# Reshaping a minibinder for a Robiginitalea STAS/SEC14 domain

The starting design is a 70-residue minibinder whose two helices lie against a mostly helical patch of its target, a STAS/SEC14 domain-containing protein from Robiginitalea.

Target: MQPSPELAVFQLHESITSFNMPTTLVFKETRDYLEITLKNPRKKGTEVDTFADMWREFALQCRATDQVRVMARIQLRQKQSVESAYQIARAAIKGSWQREYKLALVARLEDHFYLTLLRDFMVHEGFEVDLFTSRRAARRWLLSE

Starting binder: MKKERELLIEQADYANELIDFLTEKIDEISNSGGDSPKGEKQKRFFRSMRPRYKKKFDEILAQLEEEEEE

Computed backbone of the complex, before any changes:
């Protein structure tokens, strides 16, 4: 009888609700939209651990700045799973992100596969979300209509 | 080429992971009485995604095979 590797348990099948490591949000208000940069942990910025906390902070800043257009620049170095993309979208649906908000996701090409999943999940639920490789294209889209 | 090949392999793995995930979600909805209009809409969405990502997976494999031939 081994001393106990039974701790390799399946008890951790709860839904993924958090980033792989804390994520830092850096906010920059422009005249026409709110810019939020998501970075790996660092001293400056607002640290969030869960997807719900991220959306709550996004919504809080939208209200504080009276902005409904958001550019989120994704500069995280960690890969997200398919389930993470689904759960991020679920956290928006259940929580604080409003369908009146317009969200542009700006990311490097290698991140686009999983961010496309996130966009597709969110758009299917009625959110206005799109994905871009450049800030200029994202800004143009945010300001269109 | 090495980073580009690694990215293609990663995308193929994601496509497979997605197809499996979508299948699991469709089953979950069906097992929880997913005959509601909302449940049916969600299943139709997931079903429409699977062939799209299967096609992407096949395209990636074809690309990787071309790179292996001398």
């Amino acid at each position: 009888m081994q001393p106990s590797p039974e701790l390799a348990v399946f008890q951790l099948h709860e839904s993924i609700t958090s980033f792989n490591m804390p994520t830092t949000l850096v906010f920059k208000e422009t005249r026409d939209y709110l810019e939020i940069t998501l970075k790996n942990p660092r001293k400056k910025g607002t640290e969030v651990d869960t997807f719900a906390d991220m959306w709550r902070e996004f919504a809080l800043q939208c209200r504080a700045t009276d902005q409904v257009r958001v550019m989120a620049r994704i500069q995280l170095r960690q890969k997200q799973s398919v389930e993470s993309a689904y759960q991020i979208a679920r956290a928006a649906i259940k929580g604080s992100w409003q369908r009146e908000y317009k969200l542009a996701l700006v990311a490097r090409l290698e991140d686009h596969f999983y961010l496309t999943l996130l966009r597709d999940f969110m758009v299917h639920e009625g959110f206005e979300v799109d994905l871009f490789t450049s800030r200029r294209a994202a800004r143009r889209w945010l300001l269109s209509e | 080429m090495k980073k580009e090949r690694e990215l293609l392999i990663e995308q193929a793995d994601y496509a497979n992971e997605l197809i499996d995930f979508l299948t699991e979600k469709i089953d979950e909805i069906s097992n929880s009485g997913g005959d509601s209009p909302k449940g049916e809409k969600q299943k139709r969405f997931f079903r429409s995604m699977r062939p799209r990502y299967k096609k992407k997976f096949d395209e990636i494999l074809a690309q990787l095979e071309e790179e292996e031939e001398e």

On the binder's first helix, Tyr14, Leu18 and Phe21 cover target residues including Val82, Tyr86, Phe113 and Leu117. On the second, Phe45 and Met49 meet target Phe121, while Arg52 forms a salt bridge with target Asp120.

All structures and outcomes here are computational predictions, not measurements. Each round makes substitutions in the baseline, the best binder so far, and is judged against it.

## Round 1. What do p.Leu7Pro and p.Phe21Met do?

Result: The pair is computed to be unfavorable, so the starting design remains the baseline.

In the first helix, Pro7 loses leucine's contact with target Glu110, and proline tends to disrupt helices. Met21 still reaches target Val82 and Tyr86 but, unlike the phenylalanine ring, misses Glu83. Either change could be responsible.

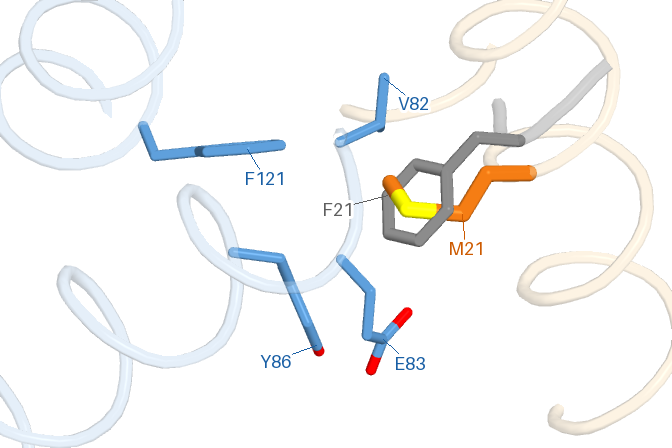
Binder p.Phe21Met near target Val82, Glu83, Tyr86 and Phe121, with the old side chain gray, the new one orange and target residues blue, as in every close-up. Here and below, any dashes link polar atoms that lie close in one sampled model; the text counts only contacts that most of the models share.

## Round 2. How do p.Gln42Asp and p.Lys56Arg fare?

Result: Together they are computed to be strongly favorable, and both enter the baseline.

On the second helix, Asp42 keeps glutamine's hydrogen bond to target His124, and Arg56 rests against target Phe113 as lysine did. Asp42 brings a like charge near target Glu125, yet binder Lys38 gains a salt bridge to that glutamate. Binder Tyr14 adds contacts with target Val82 and Leu117, while binder Tyr53 eases away from the target. The gain may come from these indirect adjustments.

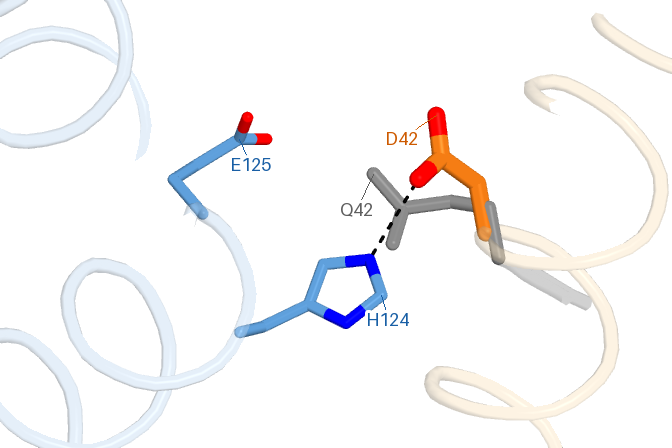
Binder p.Gln42Asp beside target His124 and Glu125.

## Round 3. What follows from p.Phe45Leu and p.Phe46Thr?

Result: This combination is computed to be strongly unfavorable and is dropped.

In the baseline, binder Phe45 lies across target Asp120, Phe121 and His124, while Phe46 only grazes target Tyr86 and Phe121. The variant cannot be placed reliably on the target, plausibly because removing neighboring rings hollows out the binding face.

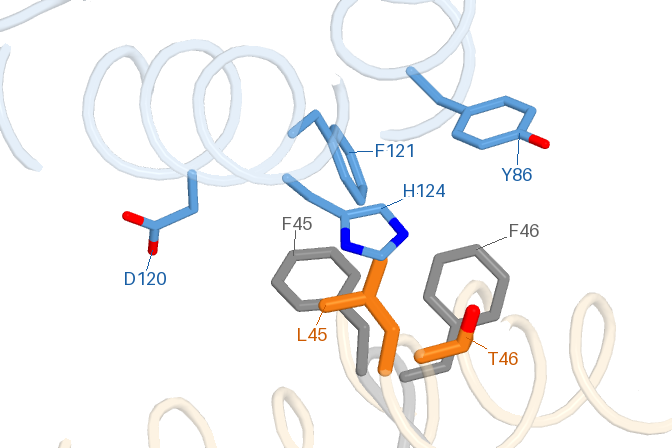
Binder p.Phe45Leu and p.Phe46Thr, laid onto the baseline pose, near target Tyr86, Asp120, Phe121 and His124.

## Round 4. What about p.Ile9Leu, p.Glu17Ala and p.Glu68Ile?

Result: The set is computed to be roughly neutral, and the baseline stays.

Binder positions 9 and 68 have no lasting target contact before or after. Alanine at 17 retains only a trace of glutamate's contact with target Val82, which appears dispensable here.

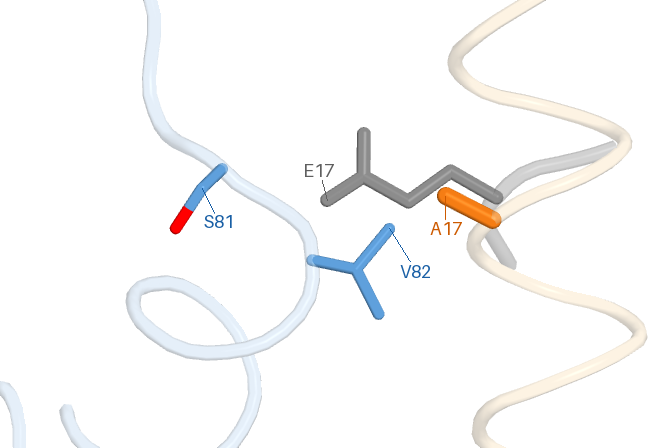
Binder p.Glu17Ala beside target Ser81 and Val82.

## Round 5. Where do p.Glu10Asp and p.Leu18Phe lead?

Result: They are discarded, as their effect is computed to be strongly unfavorable.

The shorter Asp10 gives up the salt bridge to target Lys79. Phe18 keeps leucine's contacts with target Val82 and Leu117 and adds Phe121, but binder Met49 loses Phe121 and binder Tyr14 loses target Ser81 and Leu117. The larger ring may crowd its neighbors.

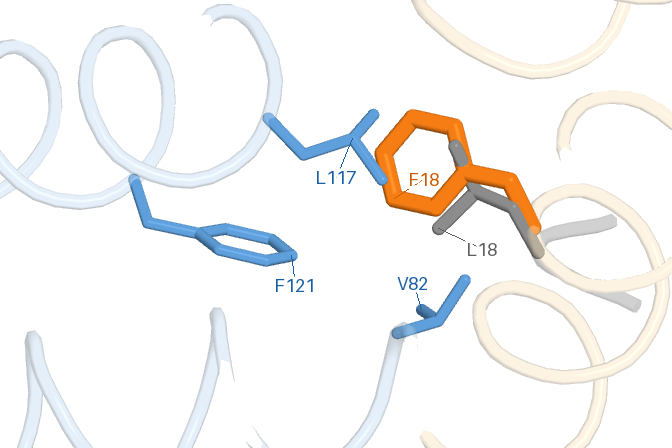
Binder p.Leu18Phe among target Val82, Leu117 and Phe121.

## Round 6. How do p.Leu18Met, p.Phe46Ser and p.Tyr53Glu play out?

Result: The trio is computed to be highly unfavorable, leaving the baseline intact.

No dependable binding arrangement emerges, so explanations rest on the old contacts. Methionine replaces the branched leucine against target Val82 and Leu117, serine removes a large hydrophobic ring, and glutamate puts negative charge where binder Tyr53 brushed target Leu117 and Asp120. Any of these could contribute.

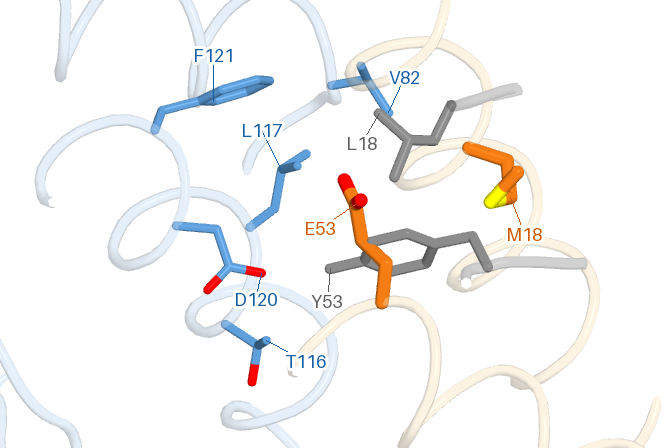
Binder p.Leu18Met and p.Tyr53Glu, overlaid on the baseline pose, near target Val82, Leu117, Asp120 and Phe121.

## Round 7. What happens with p.Tyr14Ile and p.Phe46Val?

Result: The change is computed to be unfavorable and is not kept.

Binder Tyr14 spans target Ser81, Val82, Phe113, Tyr114 and Leu117, whereas isoleucine reaches only Phe113. Val46 loses phenylalanine's light touch on the target. Binder Ala15 and Tyr53 pick up Phe113, and the cost cannot be assigned to either substitution alone.

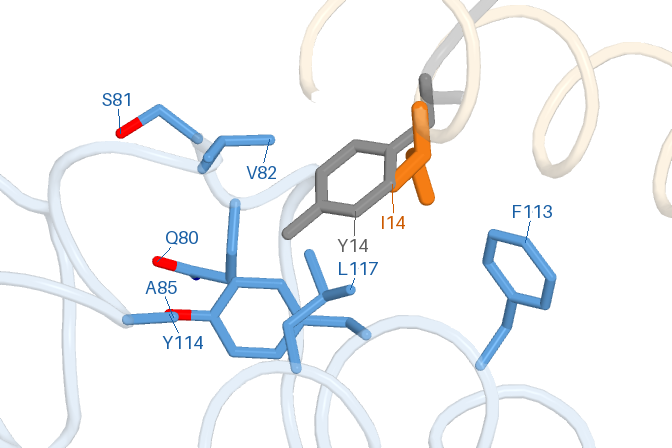
Binder p.Tyr14Ile near target Ser81, Val82, Phe113, Tyr114 and Leu117.

## Round 8. What comes of p.Phe45Thr and p.Met49Ile?

Result: A strongly unfavorable effect is computed, and the baseline holds.

Thr45 still meets target Phe121 and His124 but loses Asp120, which Ile49 now touches alongside Phe121. The binder shifts, trading the Lys38 salt bridge to target Glu125 for one from Lys41. Both new residues branch close to the backbone, which suits helices poorly and may reshape this face.

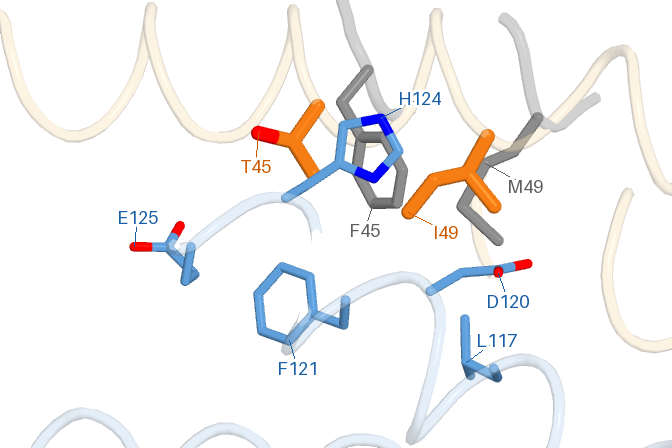
Binder p.Phe45Thr and p.Met49Ile near target Asp120, Phe121 and His124.

## Round 9. How does p.Glu17Ala fare alongside p.Leu22Ile?

Result: This pairing is computed to be unfavorable and is set aside.

Ala17 again only skims target Val82. Ile22 loses leucine's faint contact with target Phe121, which binder Phe46 now meets more fully. Since p.Glu17Ala was tolerated in round 4, p.Leu22Ile is the likelier cause, perhaps through packing within the binder.

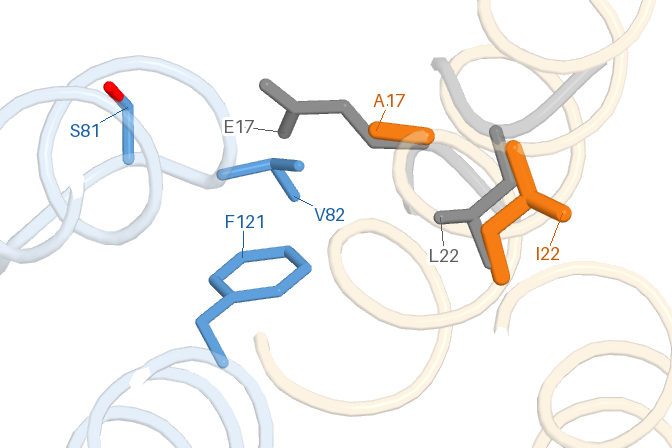
Binder p.Glu17Ala and p.Leu22Ile with target Ser81, Val82 and Phe121.

## Round 10. What do p.Glu10Gln, p.Tyr14Asp and p.Pro51Ala do?

Result: The three are computed to be favorable and are carried into a new baseline.

Gln10 loses the salt bridge to target Lys79, and Asp14 keeps only target Phe113 from tyrosine's broad footprint. Meanwhile, binder Glu17 hydrogen-bonds to the backbone of target Val82, Met49 gains target Leu117, and Tyr53 regains Phe113. Position 51 has no steady contact, but replacing proline may regularize the second helix. Credit cannot be divided, though neither Tyr14 nor the Lys79 bridge appears essential.

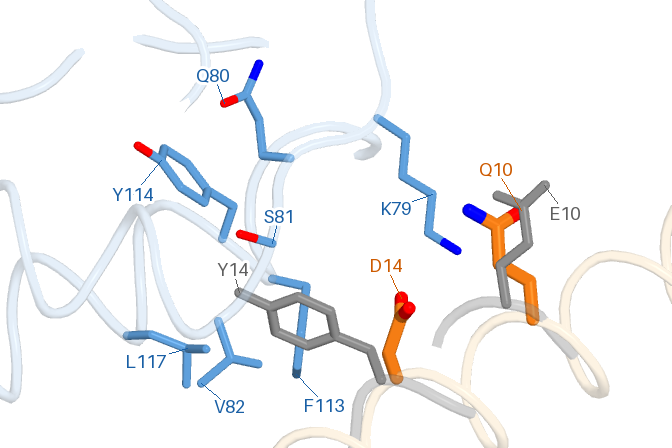
Binder p.Tyr14Asp and p.Glu10Gln near target Lys79, Val82, Phe113 and Leu117.

## Round 11. What about p.Glu17Ala, p.Lys25Tyr and p.Asp42Glu?

Result: Computed to be strongly unfavorable, these go no further.

Ala17 cannot make glutamate's hydrogen bond to the target Val82 backbone. Tyr25 adds a hydrogen bond to target Tyr86, which lysine merely leaned against, and Glu42 keeps the one to target His124. However, the binder moves, and its Lys38, Lys41 and Phe45 lose target Glu125, His124 and Asp120, respectively. Those losses may outweigh the new bond.

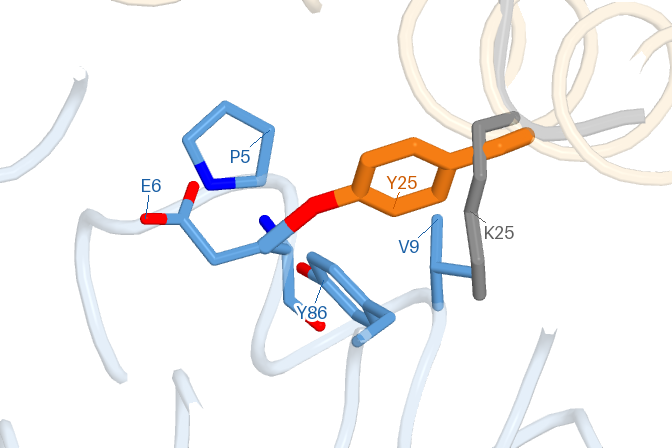
Binder p.Lys25Tyr, with the old binder laid onto the new pose, near target Pro5, Glu6, Val9 and Tyr86.

## Round 12. How do p.Asp35Lys, p.Arg52Lys and p.Gln63Glu compare?

Result: Their combined effect is computed to be about neutral, so none is adopted.

Binder positions 35, in the loop, and 63, in the second helix, stay clear of the target. Lys52 loses arginine's salt bridge to target Asp120, suggesting that this pairing contributes little, unless the other substitutions compensate.

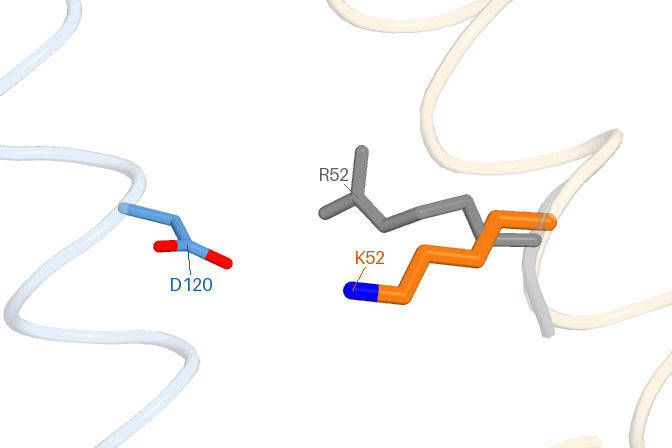
Binder p.Arg52Lys beside target Asp120.

## Round 13. What follows from p.Phe21Leu, p.Lys25Arg and p.Lys38Glu?

Result: The baseline stands, because this set is computed to be highly unfavorable.

Leu21 and Arg25 keep their predecessors' target partners around Tyr86, though leucine offers less surface than a ring. Glu38 reverses a charge and forfeits the salt bridge to target Glu125, while binder Glu17 loses its hydrogen bond to target Val82. The charge reversal is a plausible cause, but is not tested alone.

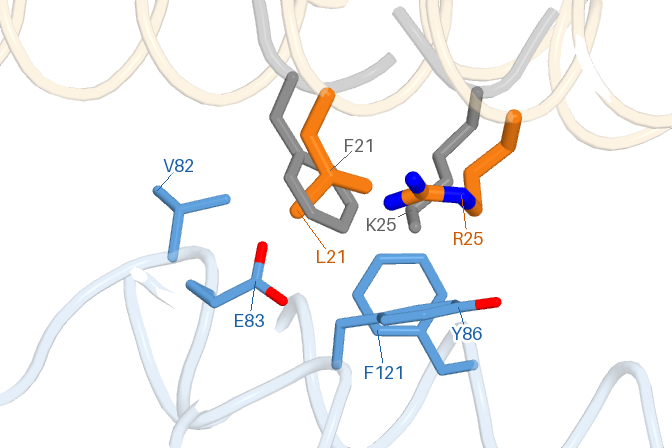
Binder p.Phe21Leu and p.Lys25Arg near target Val82, Glu83, Tyr86 and Phe121.

## Round 14. Where do p.Phe45Tyr and p.Tyr53Leu lead?

Result: The pair is computed to be strongly unfavorable and is rejected.

The binder's position on the target becomes uncertain. Tyrosine adds a hydroxyl that may not fit where Phe45 meets target Asp120, Phe121 and His124. Leucine removes the ring that covered target Phe113 and Leu117.

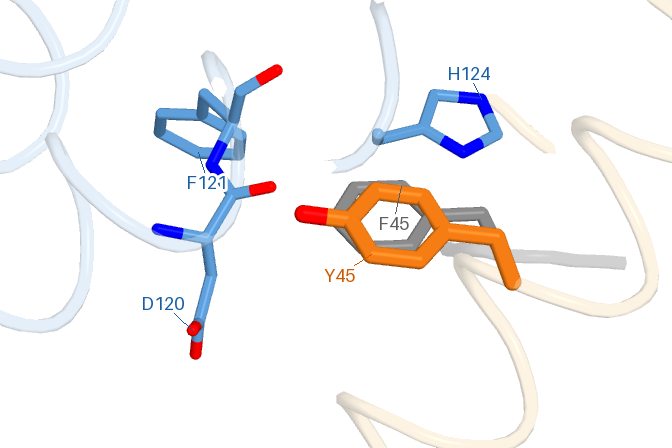
Binder p.Phe45Tyr with target Asp120, Phe121 and His124.

## Round 15. What comes of p.Phe45His, p.Phe46Tyr and p.Met49Tyr?

Result: The outcome is computed to be unfavorable, and the baseline is retained.

The smaller, more polar His45 keeps only target His124, and Tyr46 remains at the edge of the interface. Tyr49 hydrogen-bonds to target Asp120 and keeps Phe121, but loses methionine's contact with Leu117. The polar gain apparently does not repay the lost packing.

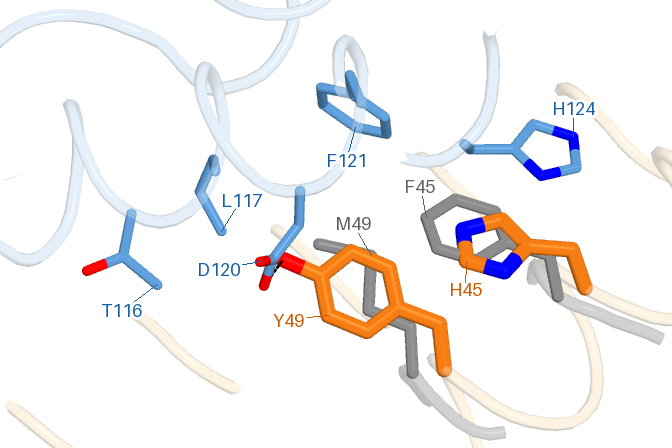
Binder p.Met49Tyr and p.Phe45His near target Leu117, Asp120, Phe121 and His124.

## Round 16. What happens with p.Leu18Asn, p.Phe21Ser and p.Arg52Trp?

Result: These are computed to be strongly unfavorable and are left behind.

The variant has no trustworthy placement. Small polar residues replace the hydrophobic side chains covering target Val82, Tyr86, Phe113 and Leu117, which probably matters more than losing binder Arg52's salt bridge, given round 12.

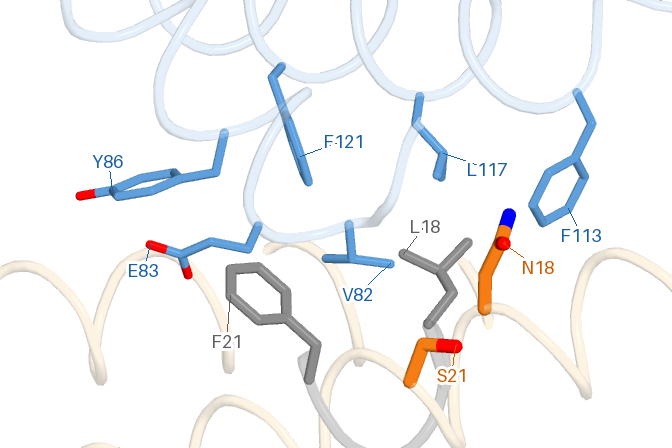
Binder p.Leu18Asn and p.Phe21Ser near target Val82, Tyr86, Phe113 and Leu117.

## The final design

The best design comes from round 10 and carries p.Glu10Gln, p.Tyr14Asp, p.Gln42Asp, p.Pro51Ala and p.Lys56Arg. Together these are computed to be strongly favorable relative to the start, with a confidently predicted interface.

Final binder: MKKERELLIQQADDANELIDFLTEKIDEISNSGGDSPKGEKDKRFFRSMRARYKKRFDEILAQLEEEEEE

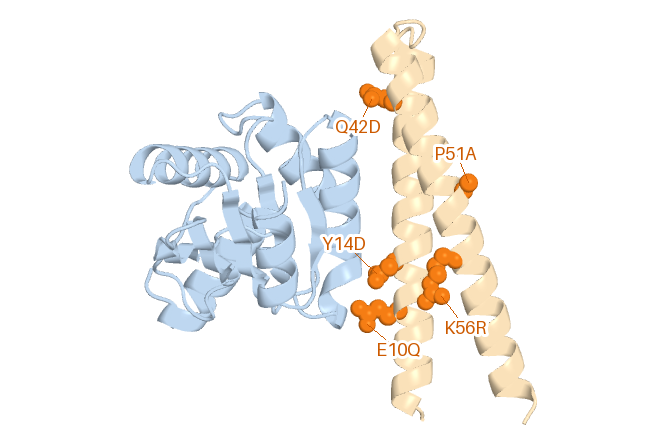
The final complex, with the target pale blue, the binder pale orange and side chains that differ from the start as orange spheres.

## What this target wants

The predictions favor a hydrophobic center on the binder: leucine at 18 against target Val82 and Leu117, phenylalanine at 21 against Tyr86, phenylalanine at 45 against Phe121 and His124, flexible methionine at 49 against Leu117 and Phe121, and tyrosine at 53 against Phe113. Phe46 also seems worth keeping despite its slight contact. These preferences are inferred from grouped substitutions.

At the rim, they favor binder Lys38 paired with target Glu125, Asp42 hydrogen-bonded to target His124, and Glu17 reaching the target Val82 backbone. Binder positions 10, 14 and 52 appear more forgiving.

They argue against shrinking the central rings, making the center polar, enlarging Leu18, reversing the charge at 38 or adding helical prolines. A new hydrogen bond is not predicted to help when the surrounding packing is lost.